Target, bacterial thioredoxin (residues written without a prefix): MSNAIKVTKSTFENEVLTQAQLTIVKFGAEWCGPCKKLDPIIDEIVKDNGDVKVCYVDIDHDGELAAEYGILSVPSTLFFKQGKVMSSIIGLVPKAKLQTAIDQYK

Starting antibody Fv (heavy chain H: and light chain L:, each numbered sequentially): VH: EVKLEESGGGLVQPGGSMKLSCVASGITLSDYLVSWVRQSPEKGLEWVAEIRPKKKNYATHYAASVKGRFTISRDDSKSSVYLQMNNLRPEDTGIYYCTTYREYFLGGIYWGQGTSLTVSS VL: DIVLTQSPASLAVSLGQRATISCRASESVTLKVESALNWFQQRPGQPPKLLIYAASQLVSGVPARFSGSGSGTDFSLNIHPMEEDDTAMYFCQQILKSPFTFGGGTKLEIK

This is the structural model for those sequences.
Amino acid sequence: MSNAIKVTKSTFENEVLTQAQLTIVKFGAEWCGPCKKLDPIIDEIVKDNGDVKVCYVDIDHDGELAAEYGILSVPSTLFFKQGKVMSSIIGLVPKAKLQTAIDQYK
Amino acid sequence: EVKLEESGGGLVQPGGSMKLSCVASGITLSDYLVSWVRQSPEKGLEWVAEIRPKKKNYATHYAASVKGRFTISRDDSKSSVYLQMNNLRPEDTGIYYCTTYREYFLGGIYWGQGTSLTVSS
Amino acid sequence: DIVLTQSPASLAVSLGQRATISCRASESVTLKVESALNWFQQRPGQPPKLLIYAASQLVSGVPARFSGSGSGTDFSLNIHPMEEDDTAMYFCQQILKSPFTFGGGTKLEIK
């Protein structure tokens, strides 16, 4: 959770939904081991893709957001463009899978 | 390492009572929903009862076949869940597993080794 | 309660070939894009072991020859190539709604 912008229900529209650029939103929790393993992979993605915004939601603090987007398991990574969910990736995945999704929707 | 260990099974006559225990280690059990699931050759895996975590007010639910006879309870300070079984019937015979689930953690479903219950004259 | 129907009940597959097991739910177990559908393997005398969660997510340490697919009400477990060690009972489970229910099981063995 190092280089991602923390978002909450109250900031979500401004940080995610009004953004024209590809915005990646990771849903996670502090107790989630796979989420912690995904964090350094997300940091590499941020470093390598300067035109992509990356946000994170803590499902323990924003369960309403998790319910709104149908999140059943953490980590879940949603890809937003122009306020719409374009794709989602469930669980811990290699950097290449995230990069492929970025390349498809940027 | 997450470990669930059931105990308390054995041989009991119809109409008798038995109490099963499940002790968890490697997780904070108070965050988990806990279920008892039984298995028999005739019926396969059969959900029996569940007890929800503290944040869901310890709500309990039972299969119709055991409602009124079985009581699930938990003691989070002992990392334990119990199944009190009364008025036992031959069809309650099987292997009883405790299993845990945490909301938002589908990959974190844990099972114990099971404890055997035989209800027979 | 959500009823899960597995097919076939029994399946014999030659070594190295593909085994496919189906699980059909009486109502959708997919919430938008995520599915709460698990697959378990149970070898004789052992408790069930989680192989796949969220329909397609392989549990760490499970061999890549196992894969899961499907959404909504129709799901499949695929084993390719079939190995001797894969002889077991296989169960699907939904955890979208309590009670978390199971399929009736599929006995898989070497032909």

All structures and binding effects here are computed estimates that only experiments could confirm.

## Design 1

Problem: What does L:Glu34→Gln/L:Phe100→Tyr do to the starting antibody?

Solution: Predicted affinity rises, making this the best design so far. In CDR-L1, L:Gln34 retains the glutamate's hydrogen bonds to Ser76 and the Leu72 backbone, and trades one to the Ser73 backbone for one to Ser88. An amide both donates and accepts hydrogen bonds, and may sit more comfortably than a charge against Ile71, Leu72 and Ile90. Position L:100 makes no steady contact either way, though its contribution cannot be excluded.

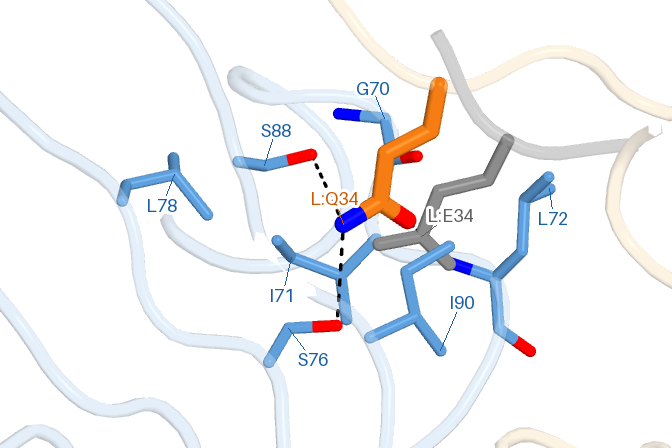
L:Glu34→Gln near Leu72, Ser76 and Ser88, with the old side chain gray, the new one orange and target residues blue. Dashes in these pictures mark polar contacts in a single prediction; only those that persist from model to model count as bonds in the text.

## Design 2

Problem: How does H:Tyr104→Ile/H:Leu106→Trp/L:Val33→Ile compare with design 1?

Solution: Predicted affinity falls sharply. In CDR-H3, H:Tyr104 lies against Ile59, Ala66, Ile71 and Val74 and pairs its backbone with Val74; isoleucine reaches only Ile59 and Ser73. H:Trp106 still meets Leu72 but loses the backbone hydrogen bond to Ser73. L:Ile33 preserves valine's contacts, so the heavy chain is the likelier cause.

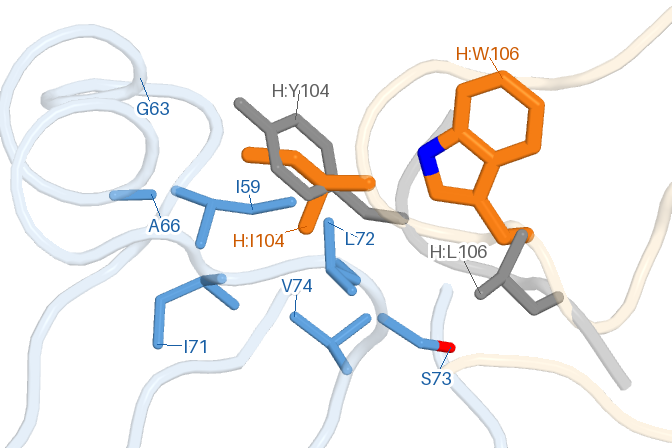
H:Tyr104→Ile/H:Leu106→Trp with Ile59, Ala66, Ile71 and Leu72.

## Design 3

Problem: What follows from H:Tyr104→Gln/L:Ser35→Trp?

Solution: Predicted affinity falls below that of design 1. H:Gln104 keeps Ile59 and the Val74 backbone pairing and adds a hydrogen bond to the Ile71 backbone, but no longer packs against Ala66, Ile71 or Val74. The polar bond probably cannot replace that nonpolar contact. L:Trp35, like serine, only grazes Leu72.

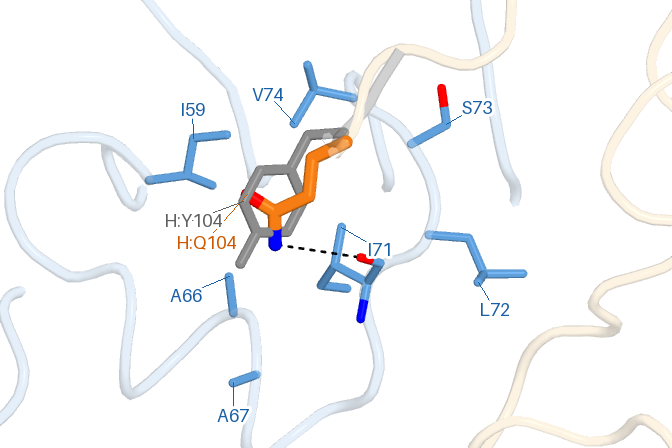
H:Tyr104→Gln among Ile59, Ala66, Ile71 and Val74.

## Design 4

Problem: Where does H:Tyr104→Gly/L:Ser35→Thr/L:Ala36→Ile lead?

Solution: To a steep fall in predicted affinity, so design 1 stays. H:Gly104 retains only the backbone pairing with Val74, leaving the ring's hydrophobic site unfilled. L:Thr35 remains peripheral. L:Ile36 touches Leu72 as alanine does, but L:Gln34 loses its Leu72 packing and Ser88 bond, which may reflect crowding.

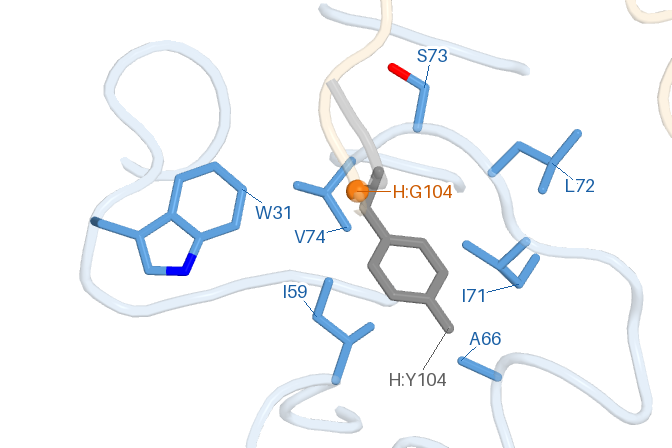
H:Tyr104→Gly beside Ile59, Ala66, Ile71 and Val74.

## Design 5

Problem: What happens with H:Tyr104→Phe/L:Val59→Ala?

Solution: Predicted affinity rises, and both substitutions are carried forward. H:Phe104 keeps Ile59, Ala66, Ile71 and the Val74 backbone pairing, gaining Gly63 while giving up Val74 packing and the Ser73 bond. A ring without a hydroxyl plausibly suits this nonpolar site better. Position L:59 in CDR-L2 has no steady contact, but the two effects are not separated.

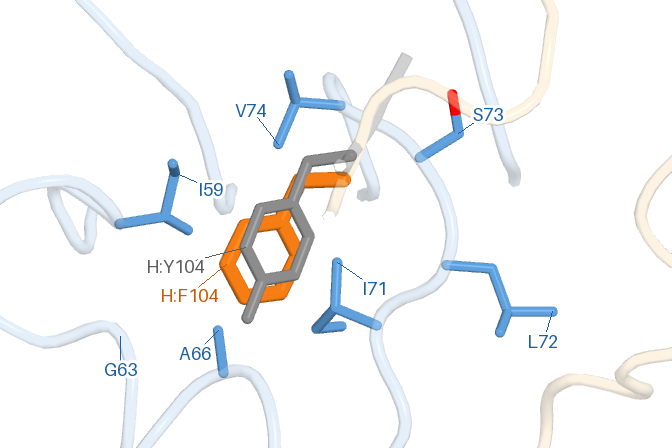
H:Tyr104→Phe with Ile59, Gly63, Ala66 and Ile71.

## Design 6

Problem: How does H:Arg102→Ser/L:Val33→Thr fare against design 5?

Solution: Predicted affinity falls. H:Arg102 rests on Trp31, a contact the short serine loses. L:Val33 covers the strand residues Val85, Ser87 and Ser88, whereas threonine offers only a hydrogen bond to Ser88, and L:Gln34 loses its own bond there. Either loss of packing could be responsible.

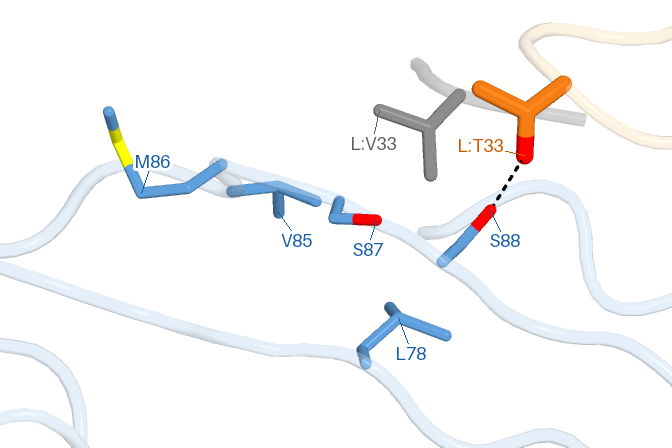
L:Val33→Thr beside Val85, Ser87 and Ser88.

## Design 7

Problem: What is the effect of H:Leu106→Tyr/L:Ala36→Leu/L:Ala54→Phe?

Solution: A large fall in predicted affinity. In design 5, H:Leu106 and L:Ala36 both press on Leu72, while L:Ala54 in CDR-L2 brushes Leu72 and Ile90. Enlarging them all may overcrowd this spot, but the new complex cannot be modelled reliably, so contacts cannot settle the cause.

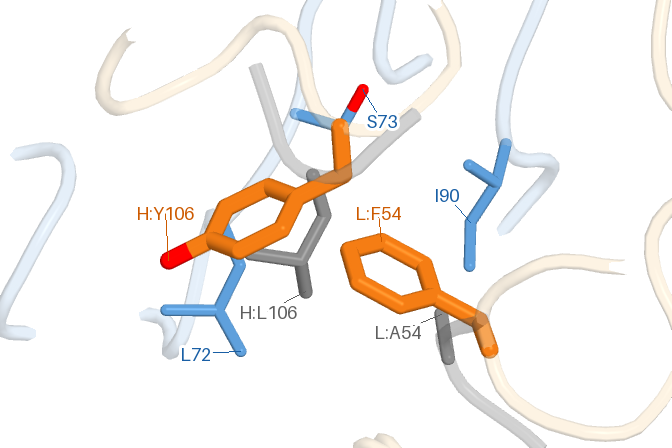
L:Ala54→Phe/H:Leu106→Tyr around Leu72, Ser73 and Ile90.

## Design 8

Problem: What does L:Lys32→Arg/L:Ala36→Leu change?

Solution: Predicted affinity falls far below that of design 5. L:Lys32 lies along Tyr69 and Val85; arginine keeps the charge but touches Gly70 instead. L:Leu36 still meets Leu72, while L:Leu31 loses Gly70 and L:Val33 loses Val85. The larger side chains appear to shift CDR-L1.

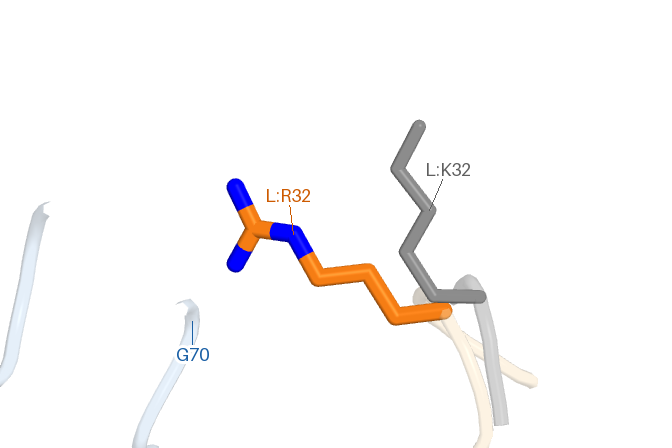
L:Lys32→Arg near Gly70, with the old binder laid onto the new pose.

## Design 9

Problem: Which way does L:Gln34→Thr/L:Gln57→Met move the prediction?

Solution: Predicted affinity falls, leaving design 5 ahead. L:Thr34 touches Leu72 and bonds to the Gly70 backbone, but seems too short for glutamine's bonds to Ser76 and Ser88 and its contact with Ile90. In CDR-L2, L:Met57 keeps Ile90 and adds Gly91, so position L:34 is the likelier culprit.

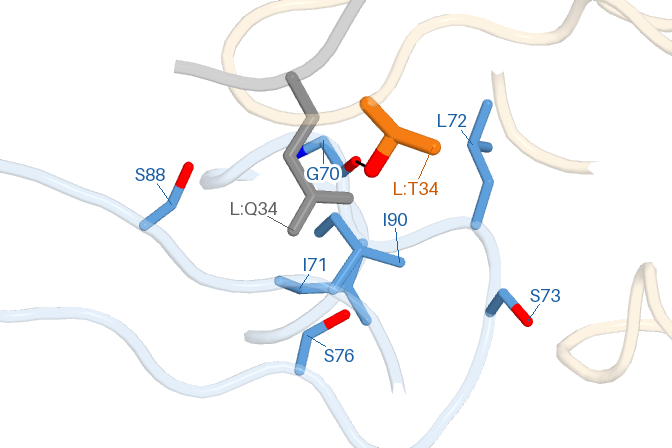
L:Gln34→Thr with Gly70, Leu72, Ser76 and Ser88.

## Design 10

Problem: What comes of L:Lys32→Leu/L:Ala36→Asp/L:Gln57→Phe?

Solution: Predicted affinity falls heavily. The replaced residues contact Tyr69 and Val85, Leu72, and Ile90, respectively, and the new binding arrangement is too uncertain to interpret. A carboxylate at L:36 beside hydrophobic Leu72 could be costly, but that is only a chemical inference.

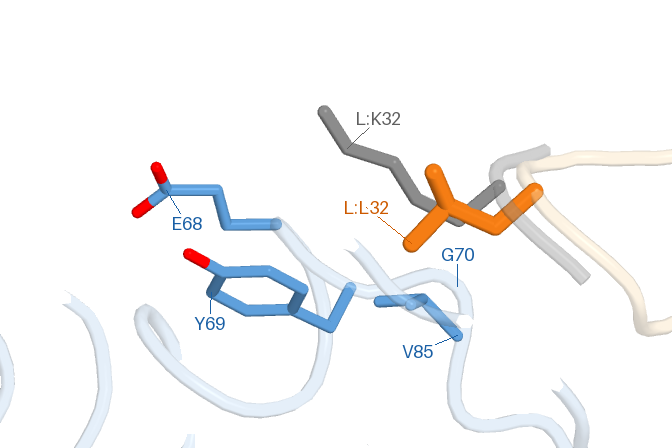
L:Lys32→Leu near Tyr69 and Val85.

## Design 11

Problem: How does the target respond to H:Leu106→Glu/L:Leu31→Gln?

Solution: Predicted affinity falls steeply from design 5. H:Glu106 loses leucine's Leu72 packing and Ser73 bond, and merely skims Trp31 through Pro34 and Val74. L:Gln31 keeps the Gly70 contact, which points to the loss of a hydrophobic partner for Leu72.

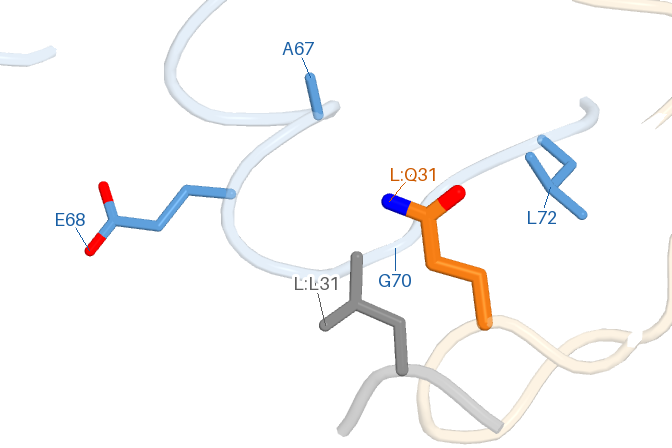
L:Leu31→Gln beside Gly70 and Leu72.

## Design 12

Problem: What about H:Leu106→Arg/L:Ser35→Asn?

Solution: Predicted affinity falls, and design 5 remains the best design so far. H:Arg106 preserves the Leu72 packing, perhaps through its aliphatic stem, keeps the Ser73 bond and adds backbone pairing with Leu72. L:Asn35 stays marginal, while L:Ala36 loses Leu72. These contacts do not clearly explain the decline.

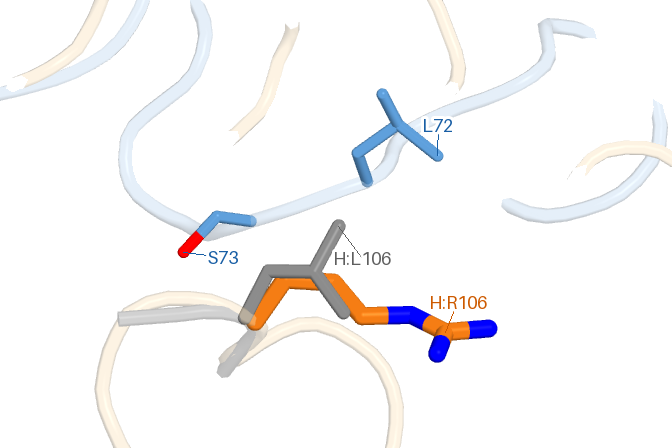
H:Leu106→Arg against Leu72 and Ser73.

## Design 13

Problem: What results from H:Ser30→Gly/H:Gly107→Lys/H:Gly108→Lys?

Solution: Predicted affinity rises, so this becomes the best design so far. Positions H:30 in CDR-H1 and H:108 make no steady contact before or after, and H:107 only brushes Ser73. The framework residue L:Tyr53 newly meets Ser73, but it also does so in design 12. Replacing glycines might stiffen CDR-H3; the contacts themselves leave the gain unexplained.

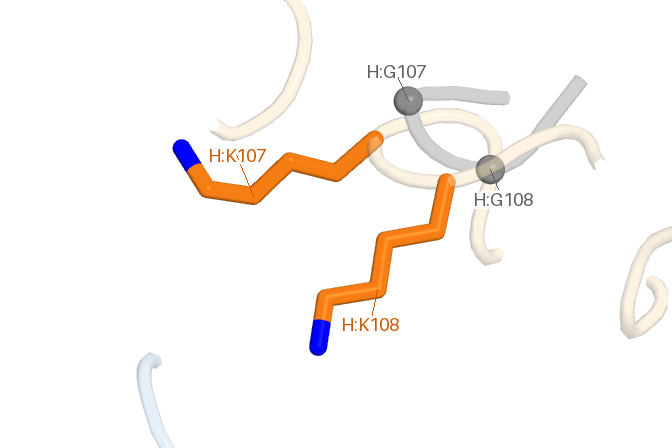
H:Gly107→Lys/H:Gly108→Lys, with no target residue close enough to be drawn.

## Design 14

Problem: How does H:Phe105→Asn/L:Ser35→Pro compare with design 13?

Solution: Predicted affinity is essentially unchanged, and design 13 is kept. H:Asn105 holds Trp31 but loses phenylalanine's contact with Pro34, while L:Pro35 hardly reaches Leu72. H:Phe104 gains Ala67 and H:Leu106 gains backbone pairing with Leu72, possibly compensating. A ring at H:105 seems dispensable here.

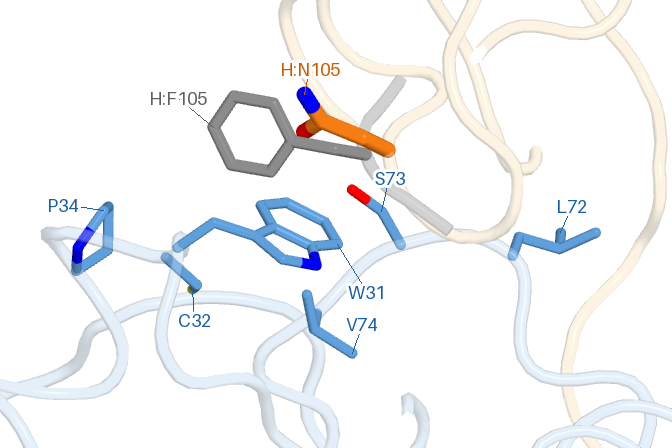
H:Phe105→Asn beside Trp31 and Pro34.

## Design 15

Problem: What does H:Arg102→Tyr/H:Phe104→Gln do?

Solution: It brings a large fall in predicted affinity. H:Tyr102 keeps Trp31 and bonds to Asp60, but the salt bridge from H:Lys55 in CDR-H2 to Asp60 disappears. H:Gln104 loses the ring's packing and the Val74 backbone pairing. As in design 3, an amide seems a poor match for that site.

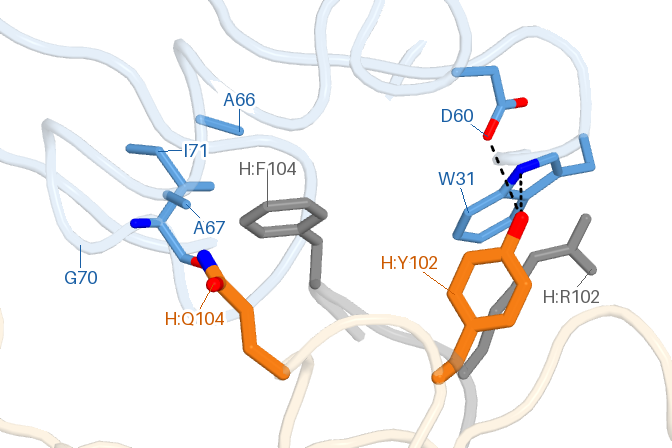
H:Phe104→Gln/H:Arg102→Tyr near Trp31, Asp60, Ala66 and Ile71, with the old binder laid onto the new pose.

## Design 16

Problem: What is predicted for H:Phe104→Trp/L:Ser35→His?

Solution: Predicted affinity holds level, so design 13 stays. H:Trp104 retains all of phenylalanine's contacts and adds packing with Ala67 and Val74, suggesting room for a larger ring. L:His35 remains at the margin. CDR-L1 loses contacts with Val85, Ser87 and Ser88, which may offset any benefit.

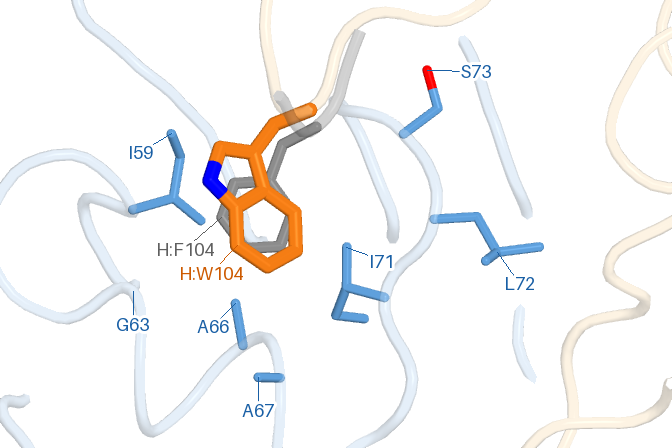
H:Phe104→Trp among Ile59, Ala66, Ala67 and Ile71.

## Design 17

Problem: How does H:Phe104→Ile/H:Phe105→Leu/L:Leu31→Ile turn out?

Solution: Predicted affinity falls sharply. H:Ile104 keeps Ile59 and the Val74 pairing but loses Gly63, Ala66 and Ile71, and H:Leu106 loses its Ser73 bond. H:Leu105 gives up Pro34, a loss tolerated in design 14, and L:Ile31 adds Tyr69 to Gly70. As in design 2, hydrophobicity without a ring's reach appears insufficient at H:104.

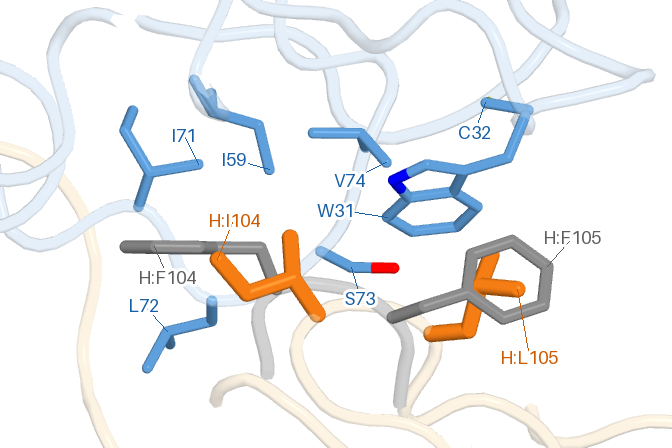
H:Phe104→Ile/H:Phe105→Leu with Trp31, Ile59, Ile71 and Val74.

## What the predictions favor

Design 13 is the best overall, with predicted affinity far above the start and a confidently modelled interface. It carries H:Ser30→Gly/H:Tyr104→Phe/H:Gly107→Lys/H:Gly108→Lys and L:Glu34→Gln/L:Val59→Ala/L:Phe100→Tyr.

Its sequence: VH: EVKLEESGGGLVQPGGSMKLSCVASGITLGDYLVSWVRQSPEKGLEWVAEIRPKKKNYATHYAASVKGRFTISRDDSKSSVYLQMNNLRPEDTGIYYCTTYREFFLKKIYWGQGTSLTVSS VL: DIVLTQSPASLAVSLGQRATISCRASESVTLKVQSALNWFQQRPGQPPKLLIYAASQLASGVPARFSGSGSGTDFSLNIHPMEEDDTAMYFCQQILKSPYTFGGGTKLEIK

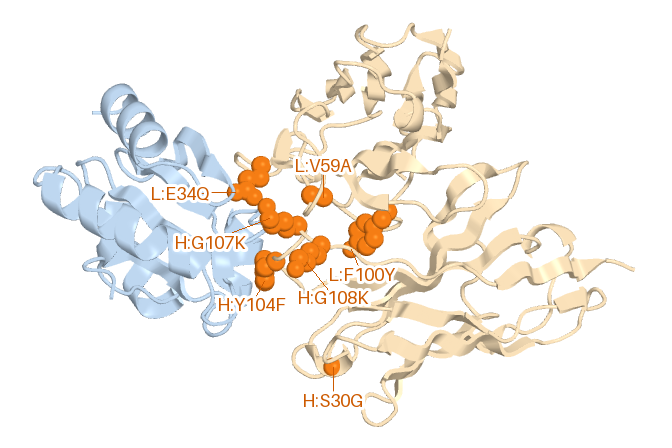
The whole final complex, target pale blue and binder pale orange, with side chains that differ from the start as orange spheres.

Because substitutions always come in groups, each preference is an inference. The predictions favor an aromatic ring at H:104, phenylalanine or tryptophan, against Ile59, Gly63, Ala66 and Ile71, with its backbone paired to Val74. They favor enclosing Leu72 with leucine at H:106, a small alanine at L:36 and a glutamine at L:34 that reaches Ser76 and Ser88. Around this core, they support keeping H:Arg102 on Trp31, H:Lys55 paired with Asp60, L:Lys32 along Tyr69, L:Val33 on the Val85 to Ser88 strand and L:Gln57 on Ile90. Positions H:105 and L:35 appear more forgiving.

The predictions disfavor nonaromatic residues at H:104, bulky or charged replacements at H:106 and L:36, a shorter side chain at L:34, and trading nonpolar packing for an isolated hydrogen bond.